Substitutions in a minibinder against a GbsR/MarR family regulator

The target was a GbsR/MarR family transcriptional regulator from Longimicrobium sp.

Target sequence: MMIATAEHGPGLHPADEEFVERVGRFFEGDGAPRTSGRMMGLLLLEPRELSIDEMAERLKVSRASVSTNARQLEGFKVVERVSHIGDRRDFYRIAADLERTLVRHRMERLAKVEELLDAGTATPAARDERVRGRLQGLARIHGCAANALRACCGGGER

Starting binder: MFGFFRPMDFLLLFFIKQRAKKNGGNPKNLKALIKYYKEELNFFKTDNSDEMLKMLDDFEKEIDKQ

Predicted complex (target, then binder):
Amino acid sequence: MMIATAEHGPGLHPADEEFVERVGRFFEGDGAPRTSGRMMGLLLLEPRELSIDEMAERLKVSRASVSTNARQLEGFKVVERVSHIGDRRDFYRIAADLERTLVRHRMERLAKVEELLDAGTATPAARDERVRGRLQGLARIHGCAANALRACCGGGER
Amino acid sequence: MFGFFRPMDFLLLFFIKQRAKKNGGNPKNLKALIKYYKEELNFFKTDNSDEMLKMLDDFEKEIDKQ
Repeated sequence: MMIATAEHGPGLHPADEEFVERVGRFFEGDGAPRTSGRMMGLLLLEPRELSIDEMAERLKVSRASVSTNARQLEGFKVVERVSHIGDRRDFYRIAADLERTLVRHRMERLAKVEELLDAGTATPAARDERVRGRLQGLARIHGCAANALRACCGGGER
Repeated sequence: MFGFFRPMDFLLLFFIKQRAKKNGGNPKNLKALIKYYKEELNFFKTDNSDEMLKMLDDFEKEIDKQ
């Protein structure tokens, strides 16, 4: 009986492993796949693209799990699939514009929430001052955050 | 789809910190972002909220030292 090894090759430094698991926990704690988070953490620390096999080996997870999560991350444009001539494997790396993607997504979410809050102020329930005050307070916080994010990171270029 | 980006707030905060270091970010704007994140974390609690709040407190202390 051949002993199948599920162990990765040479391990990450302990601090690198801690970072990978921390990103995984943030994904899991917010209801996203832990493996997606661990893959993001791994790719953020890796100077080159990695194949499905390499990620599976490093993270000690199945190839199927990596493949599924890689497709999801690619769909959100936070990683990029890379092909090499003469190599049939798919490789993945952090998207070149990850920061811009994250800023844009947060700005879009702020705008969507502000739209919902506006709709809330138009409901009959908002005739109650406590309800209106709550909605207006949340809108003010979102507006201030949008202005601050735009000033700090410039989601849109001039 | 949008929920998939929420766990990346950890990374977005990292990028905000990086830009603040490089560009000497306006402390008032940085504190406004911190305030927004703290309000969102307290309103929409997840298993991550306490850890994120600690990270935000640490970031605010860094800003105050500048």

Every structure and outcome described here was computed, and nothing was measured.

Round 1. F4N+T46H appeared detrimental to predicted binding. The binder's loop residue Phe4 had rested against the target's Phe27, Leu73 and Phe76, and its Thr46 had hydrogen-bonded to the target's Asp30. Neither replacement kept a stable contact, and the binder settled differently. Asparagine is probably too polar for that hydrophobic patch, although either substitution could have caused the loss. The starting binder remained the working design.

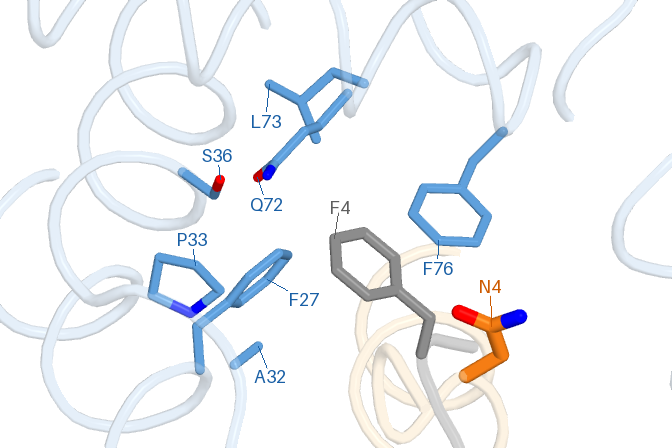
F4N near the target's Phe27, Leu73 and Phe76, with the old side chain gray, the new one orange and target residues blue. Each close-up shows one of several predicted models, with close polar atoms joined by dashes; some don't hold up in repeat predictions, and the text doesn't count them.

Round 2. P7S+N29D, applied to this binder, yielded a tighter predicted binder of the target. In the binder's first helix, Ser7 kept the proline's contact with the target's Phe27 but lost that with Asp30. In the second helix, Asp29 lay against the target's Ala148, as the asparagine had. These contacts do not explain the gain, and neither substitution can be credited alone. Both entered the working design.

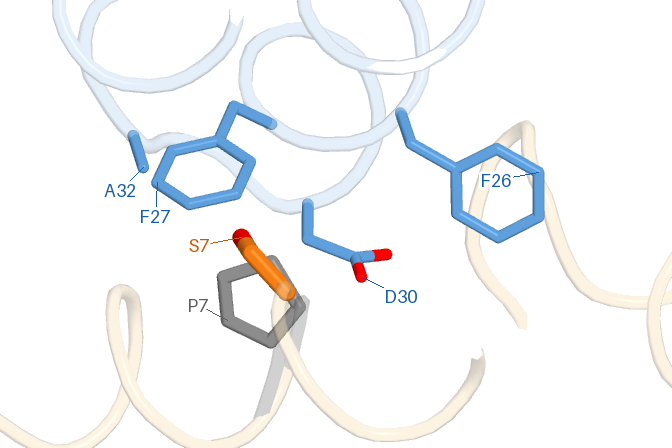
P7S with the target's Phe26, Phe27, Asp30 and Ala32.

Round 3. Under F4R, the computed affinity moved downward. Arg4 gave up the phenylalanine's contacts with the target's Phe27, Leu73 and Phe76 and made backbone hydrogen bonds with Asp30 instead. The binder's Met1 and Phe5 also left the target's Phe76. A charged side chain presumably suited this nonpolar surface poorly, and the new bonds did not compensate. The substitution was dropped.

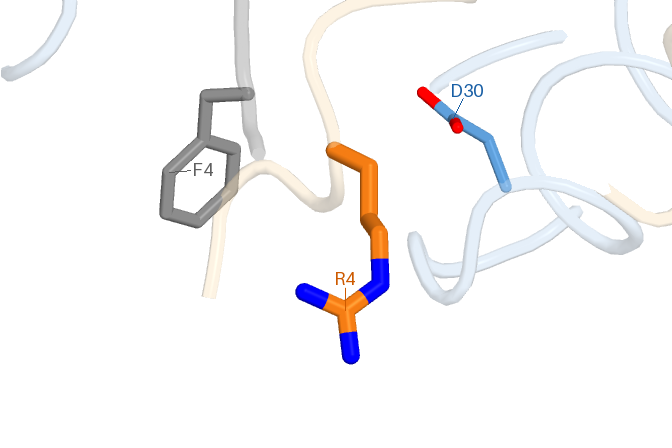
F4R beside the target's Asp30, with the old binder overlaid on the new pose.

Round 4. One would expect the F15V variant to bind the target more tightly than the working design. Phe15, in the binder's first helix, had touched the target's Leu98, Glu99 and Leu102, while valine reached only Leu98 and Glu99. The binder repositioned, so that its Arg6 backbone and Ser7 hydrogen-bonded to the target's Asp30, and its Phe5 moved from the target's Phe76, Leu102 and His105 to Arg109. The smaller side chain may have let the helix seat better. F15V was carried forward.

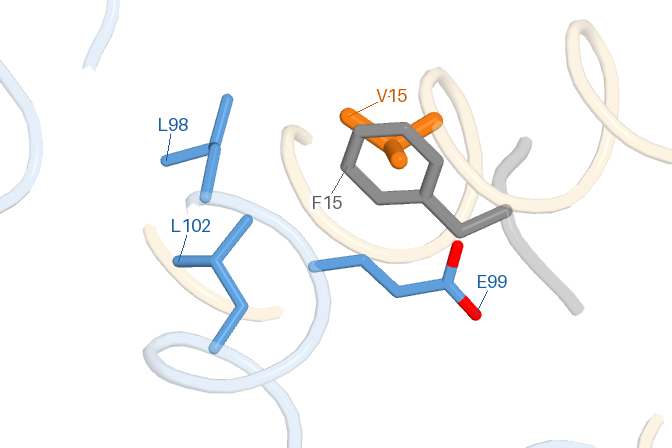
F15V with the target's Leu98, Glu99 and Leu102.

Round 5. F10Y+L33F appeared inconsequential for predicted binding. Tyr10, in the binder's first helix, stayed against the target's Val23 and Phe26 and added a hydrogen bond to Arg22. Phe33, in the second helix, kept the leucine's contact with the target's Leu149 and also reached Cys152. Losses elsewhere, including the bond from the binder's Arg6 backbone to the target's Asp30, may have offset these additions. Neither substitution was kept.

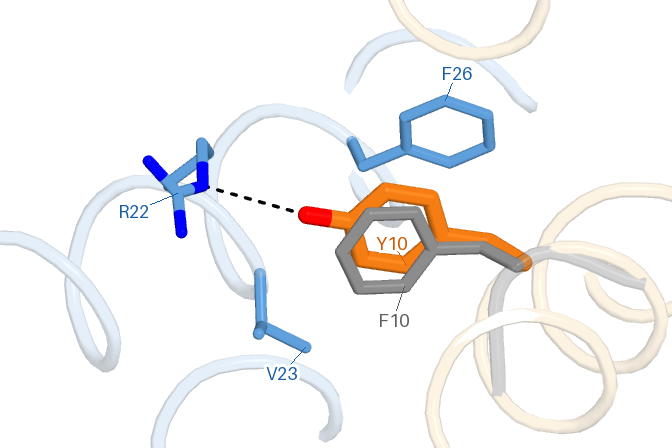
F10Y with the target's Arg22, Val23 and Phe26.

Round 6. L11G yielded a much looser binder in the prediction. Leu11, in the binder's first helix, had nestled among the target's Phe27, Met40 and Leu102, and glycine held none of these contacts. The salt bridge from the binder's Asp9 to the target's Arg109 also disappeared. Glycine probably left a hydrophobic cavity unfilled, and its flexibility may have weakened the helix. Leucine was retained.

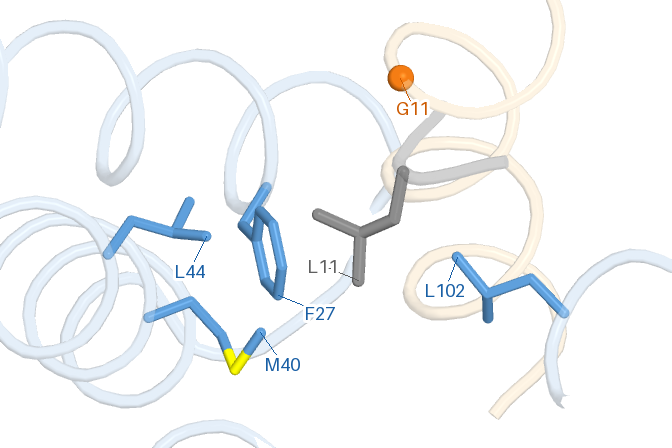
L11G with the target's Phe27, Met40, Leu44 and Leu102.

Round 7. Under F14M+V15K, the modelled affinity fell sharply. In the binder's first helix, Met14 still met the target's Phe19 but lost the phenylalanine's contact with Leu44. Lys15 only grazed the target's Leu98 and, despite its positive charge, formed no salt bridge with Glu99, which valine had touched. The hydrogen bonds from the binder's Arg6 and Ser7 to the target's Asp30 were lost too. Poorer hydrophobic fit at either position could be responsible, and the pair was discarded.

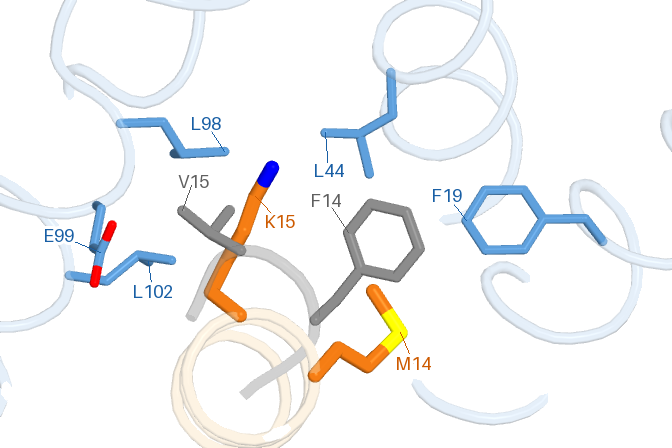
V15K and F14M with the target's Phe19, Leu44, Leu98, Glu99 and Leu102.

Round 8. The L30K+E51D+M55V variant would be expected to bind far more weakly than the working design. In the binder's third helix, Asp51 stayed against the target's Phe26 but lost the glutamate's salt bridge with Arg22, plausibly because aspartate is shorter. The binder's Lys30, like the leucine before it, only skimmed the target's Cys152, and Val55 brushed Arg22 where methionine had made no lasting contact. The broken bridge was the most visible cost, although the other substitutions might have disturbed the binder's own fold. None was adopted.

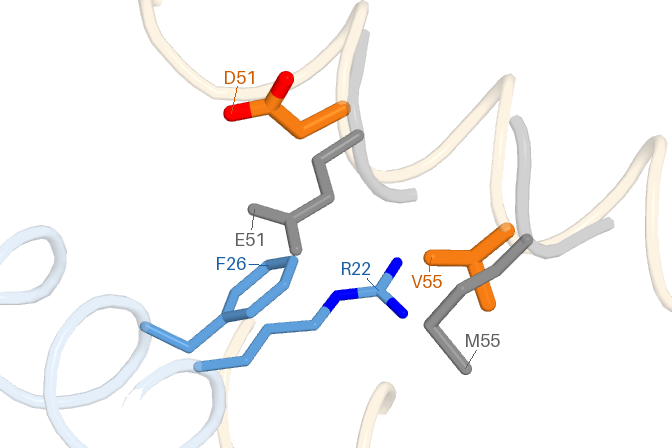
E51D and M55V with the target's Arg22 and Phe26.

Round 9. F5N appeared to make no difference to predicted binding. Phe5, at the start of the binder's first helix, had leaned on the target's Arg109, whereas asparagine made only glancing contact with Arg109 and Asp30. With charged neighbors here, the ring was apparently contributing little. The working design was unchanged.

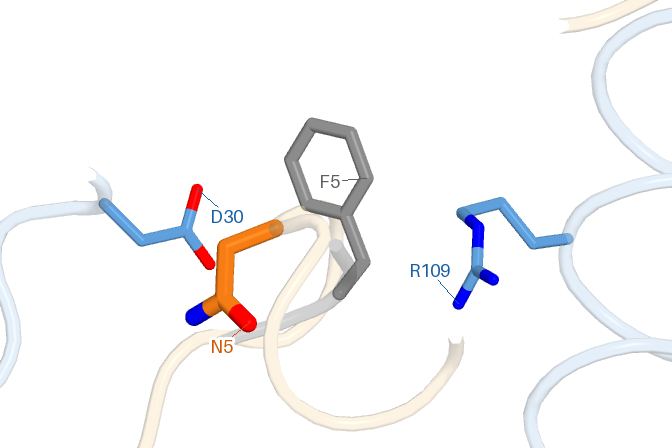
F5N with the target's Asp30 and Arg109.

Round 10. G25A yielded a binder predicted to be about equivalent to the working design. Position 25 lay in the loop between the binder's first two helices, and neither glycine nor alanine made steady contact with the target. The added methyl group presumably had nothing to engage, and it was not kept.

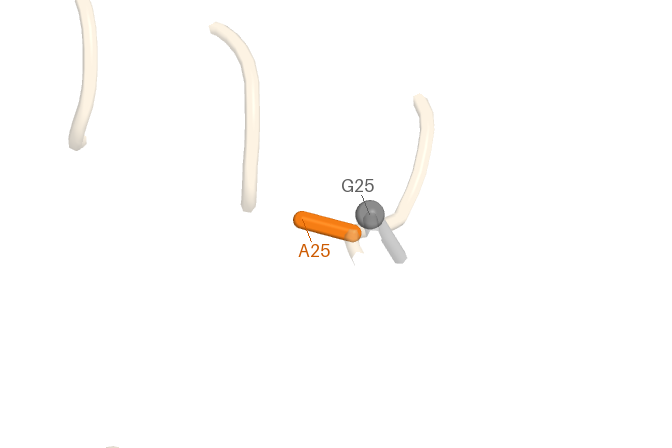
G25A, with no target residue close enough to be drawn.

Round 11. Under F4Y+R19K, the computed affinity hardly moved. The binder's Phe4 by now lay against the target's Phe27, Ala32 and Phe76. Tyrosine preserved those contacts, reached Pro33 and hydrogen-bonded to Gln72. Lys19, in the binder's first helix, maintained the arginine's salt bridge with the target's Glu99. Both substitutions conserved the existing chemistry, which may explain why they were tolerated, but neither was carried forward from this round.

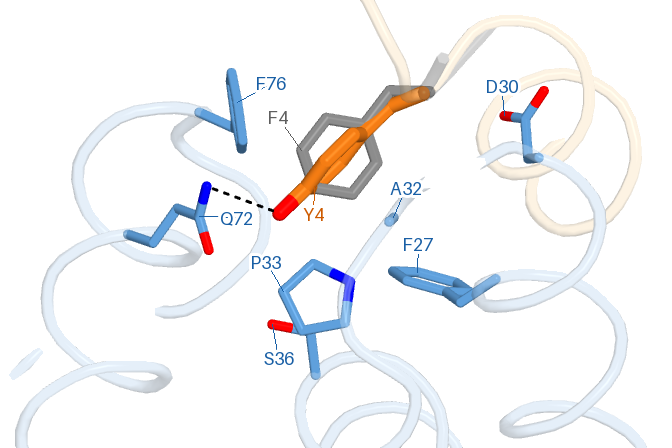
F4Y with the target's Phe27, Ala32, Pro33, Gln72 and Phe76.

Round 12. One would expect the F10W variant to bind about as tightly as the working design. Tryptophan kept the phenylalanine's contacts with the target's Val23 and Phe26 and extended to Phe19. The site evidently had room for a larger ring without rewarding it, and the binder kept Phe10.

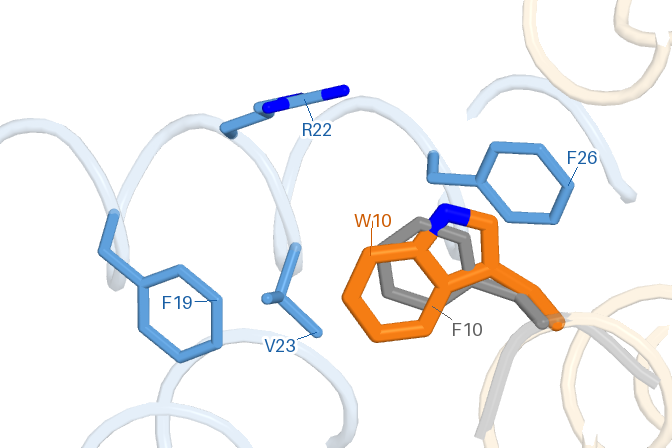
F10W with the target's Phe19, Arg22, Val23 and Phe26.

Round 13. F4Y+F5N+D29H appeared neutral for predicted binding. The binder's Tyr4 again hydrogen-bonded to the target's Gln72 and touched Ala32 and Phe76, but lost Phe27. Asn5 took the phenylalanine's place against the target's Arg109. His29 kept the aspartate's contacts with the target's Ala151 and Cys152 and added a hydrogen bond to the Ala151 backbone. Meanwhile, the binder's Asn48 lost its bond to the backbone of the target's Phe26, so gains and losses may have cancelled. The set was not adopted.

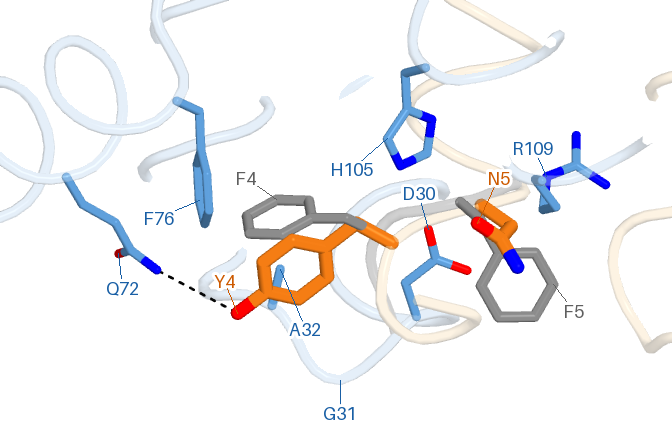
F4Y and F5N with the target's Asp30, Ala32, Gln72, Phe76 and Arg109.

Round 14. F4V+F43Y yielded a binder with about the same predicted affinity as the working design. Val4 lost the ring's contacts with the target's Phe27, Ala32 and Phe76 and merely brushed Asp30. Tyr43, in the binder's second helix, met the target's Leu138 and Ile141 as phenylalanine had, and the binder's Tyr37 gained a hydrogen bond to the target's Arg106. That bond may have compensated, or the ring at position 4 may have mattered less since the binder repositioned in round 4. The working design stood.

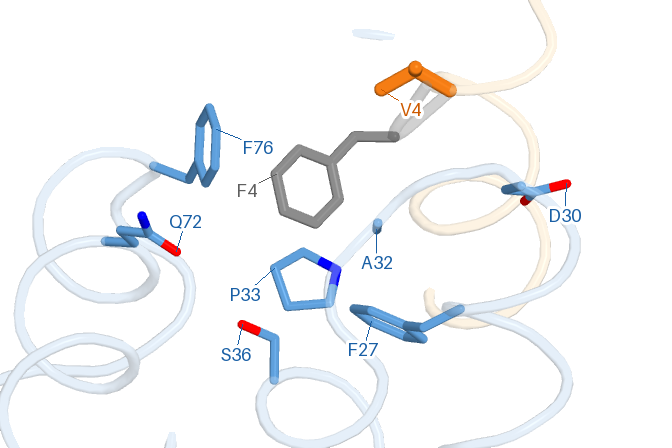
F4V with the target's Phe27, Asp30, Ala32 and Phe76.

Round 15. Under F44W, the modelled affinity stayed roughly level. Phe44, in the loop after the binder's second helix, had touched the target's Leu138 and His142. Tryptophan exchanged Leu138 for Val113 and added a hydrogen bond to His142. This looked like an even trade, and phenylalanine was retained.

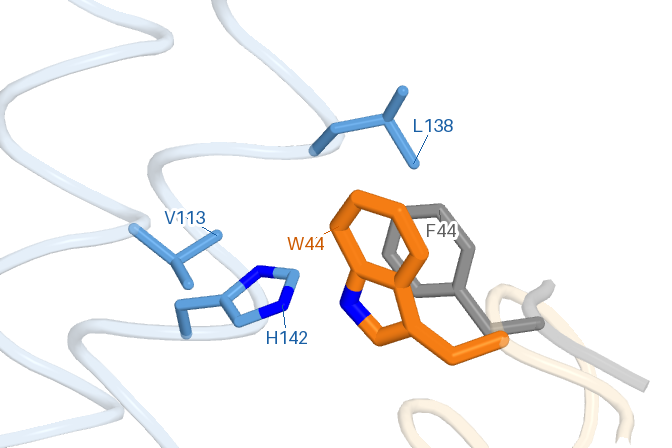
F44W with the target's Val113, Leu138 and His142.

Round 16. The F4Y+F5N+F10M variant would be expected to bind more tightly than the working design. The binder's Tyr4 lay against the target's Phe27, Ala32, Pro33 and Phe76 and hydrogen-bonded to Gln72, while Asn5 added a backbone hydrogen bond with the target's Arg109. Met10 kept the phenylalanine's contact with the target's Phe26 and exchanged Val23 for Phe27. F4Y and F5N had brought no predicted gain alongside D29H, which suggests that the flexible methionine helped, perhaps by fitting against both target rings. F10M was never tried alone, however, so the credit belongs to the combination, which became the working design.

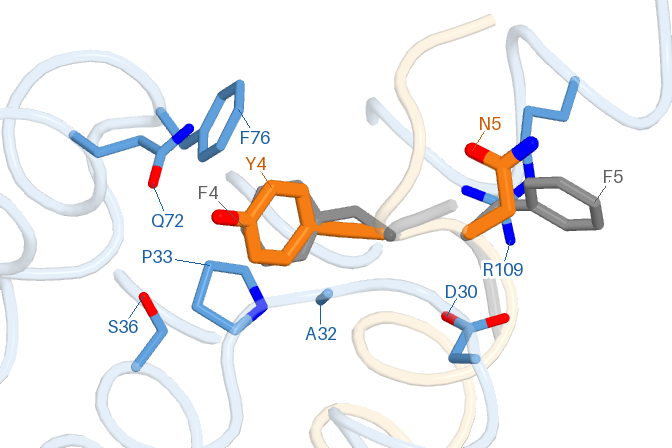
F4Y and F5N with the target's Asp30, Ala32, Pro33, Gln72, Phe76 and Arg109.

Round 17. A20I+G25A+E51T appeared harmful to predicted binding. Binder positions 20 and 25 had no stable contact with the target before or after, and G25A alone had been neutral earlier. Thr51 still touched the target's Phe26 but, being uncharged, could not keep the salt bridge with Arg22. As in round 8, a predicted loss accompanied the breaking of this bridge, although neither round isolated it. The substitutions were dropped.

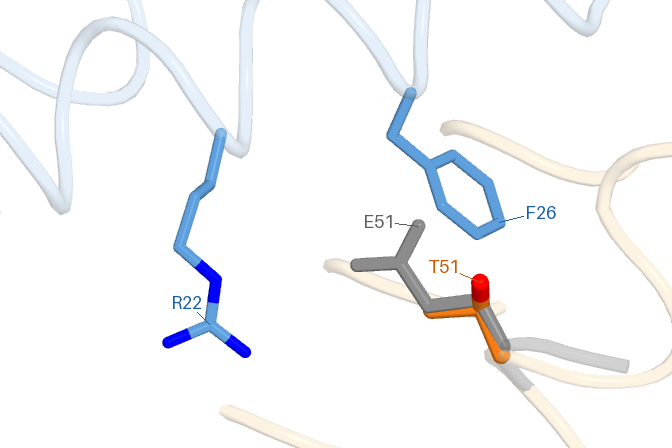
E51T with the target's Arg22 and Phe26.

The best design overall came from round 16 and carried F4Y+F5N+P7S+F10M+F15V+N29D. It was predicted to bind far better than the starting binder, and its interface was modelled with confidence.

Final binder: MFGYNRSMDMLLLFVIKQRAKKNGGNPKDLKALIKYYKEELNFFKTDNSDEMLKMLDDFEKEIDKQ

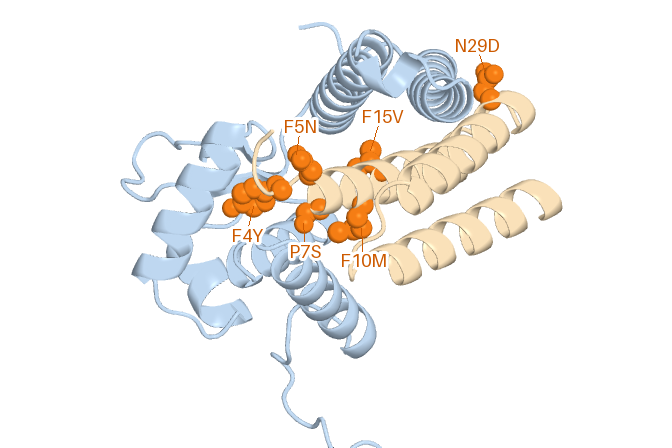
The whole final complex, with the target pale blue, the binder pale orange and the side chains that differ from the start as orange spheres.

Against this target, the predictions favored a hydrophobic face on the binder's first helix. Leu11, against the target's Phe27 and Met40, was the best-supported anchor. Beside it, Met10 met the target's Phe26 and Phe27, and Phe14 met Phe19 and Leu44. Binder position 15 did best with a small nonpolar side chain near the target's Glu99. At position 4, the favored design placed tyrosine against the target's Phe27 and Phe76 and within hydrogen-bonding reach of Gln72, although phenylalanine and, in one combination, valine were tolerated.

Around this core, the predictions favored complementary polar groups: glutamate at binder position 51 for the target's Arg22, serine at 7 for its Asp30, and arginine or lysine at 19 for its Glu99. The binder's Asp9 and Glu40 paired with the target's Arg106, and Asp9 also with Arg109, though neither was varied. The predictions argued against emptying position 11 or placing arginine at 4. Less certainly, because other substitutions came with them, they disfavored asparagine at 4, lysine at 15 and a shorter or uncharged residue at 51. Larger rings at 10 and 44 added contacts without improving predicted binding.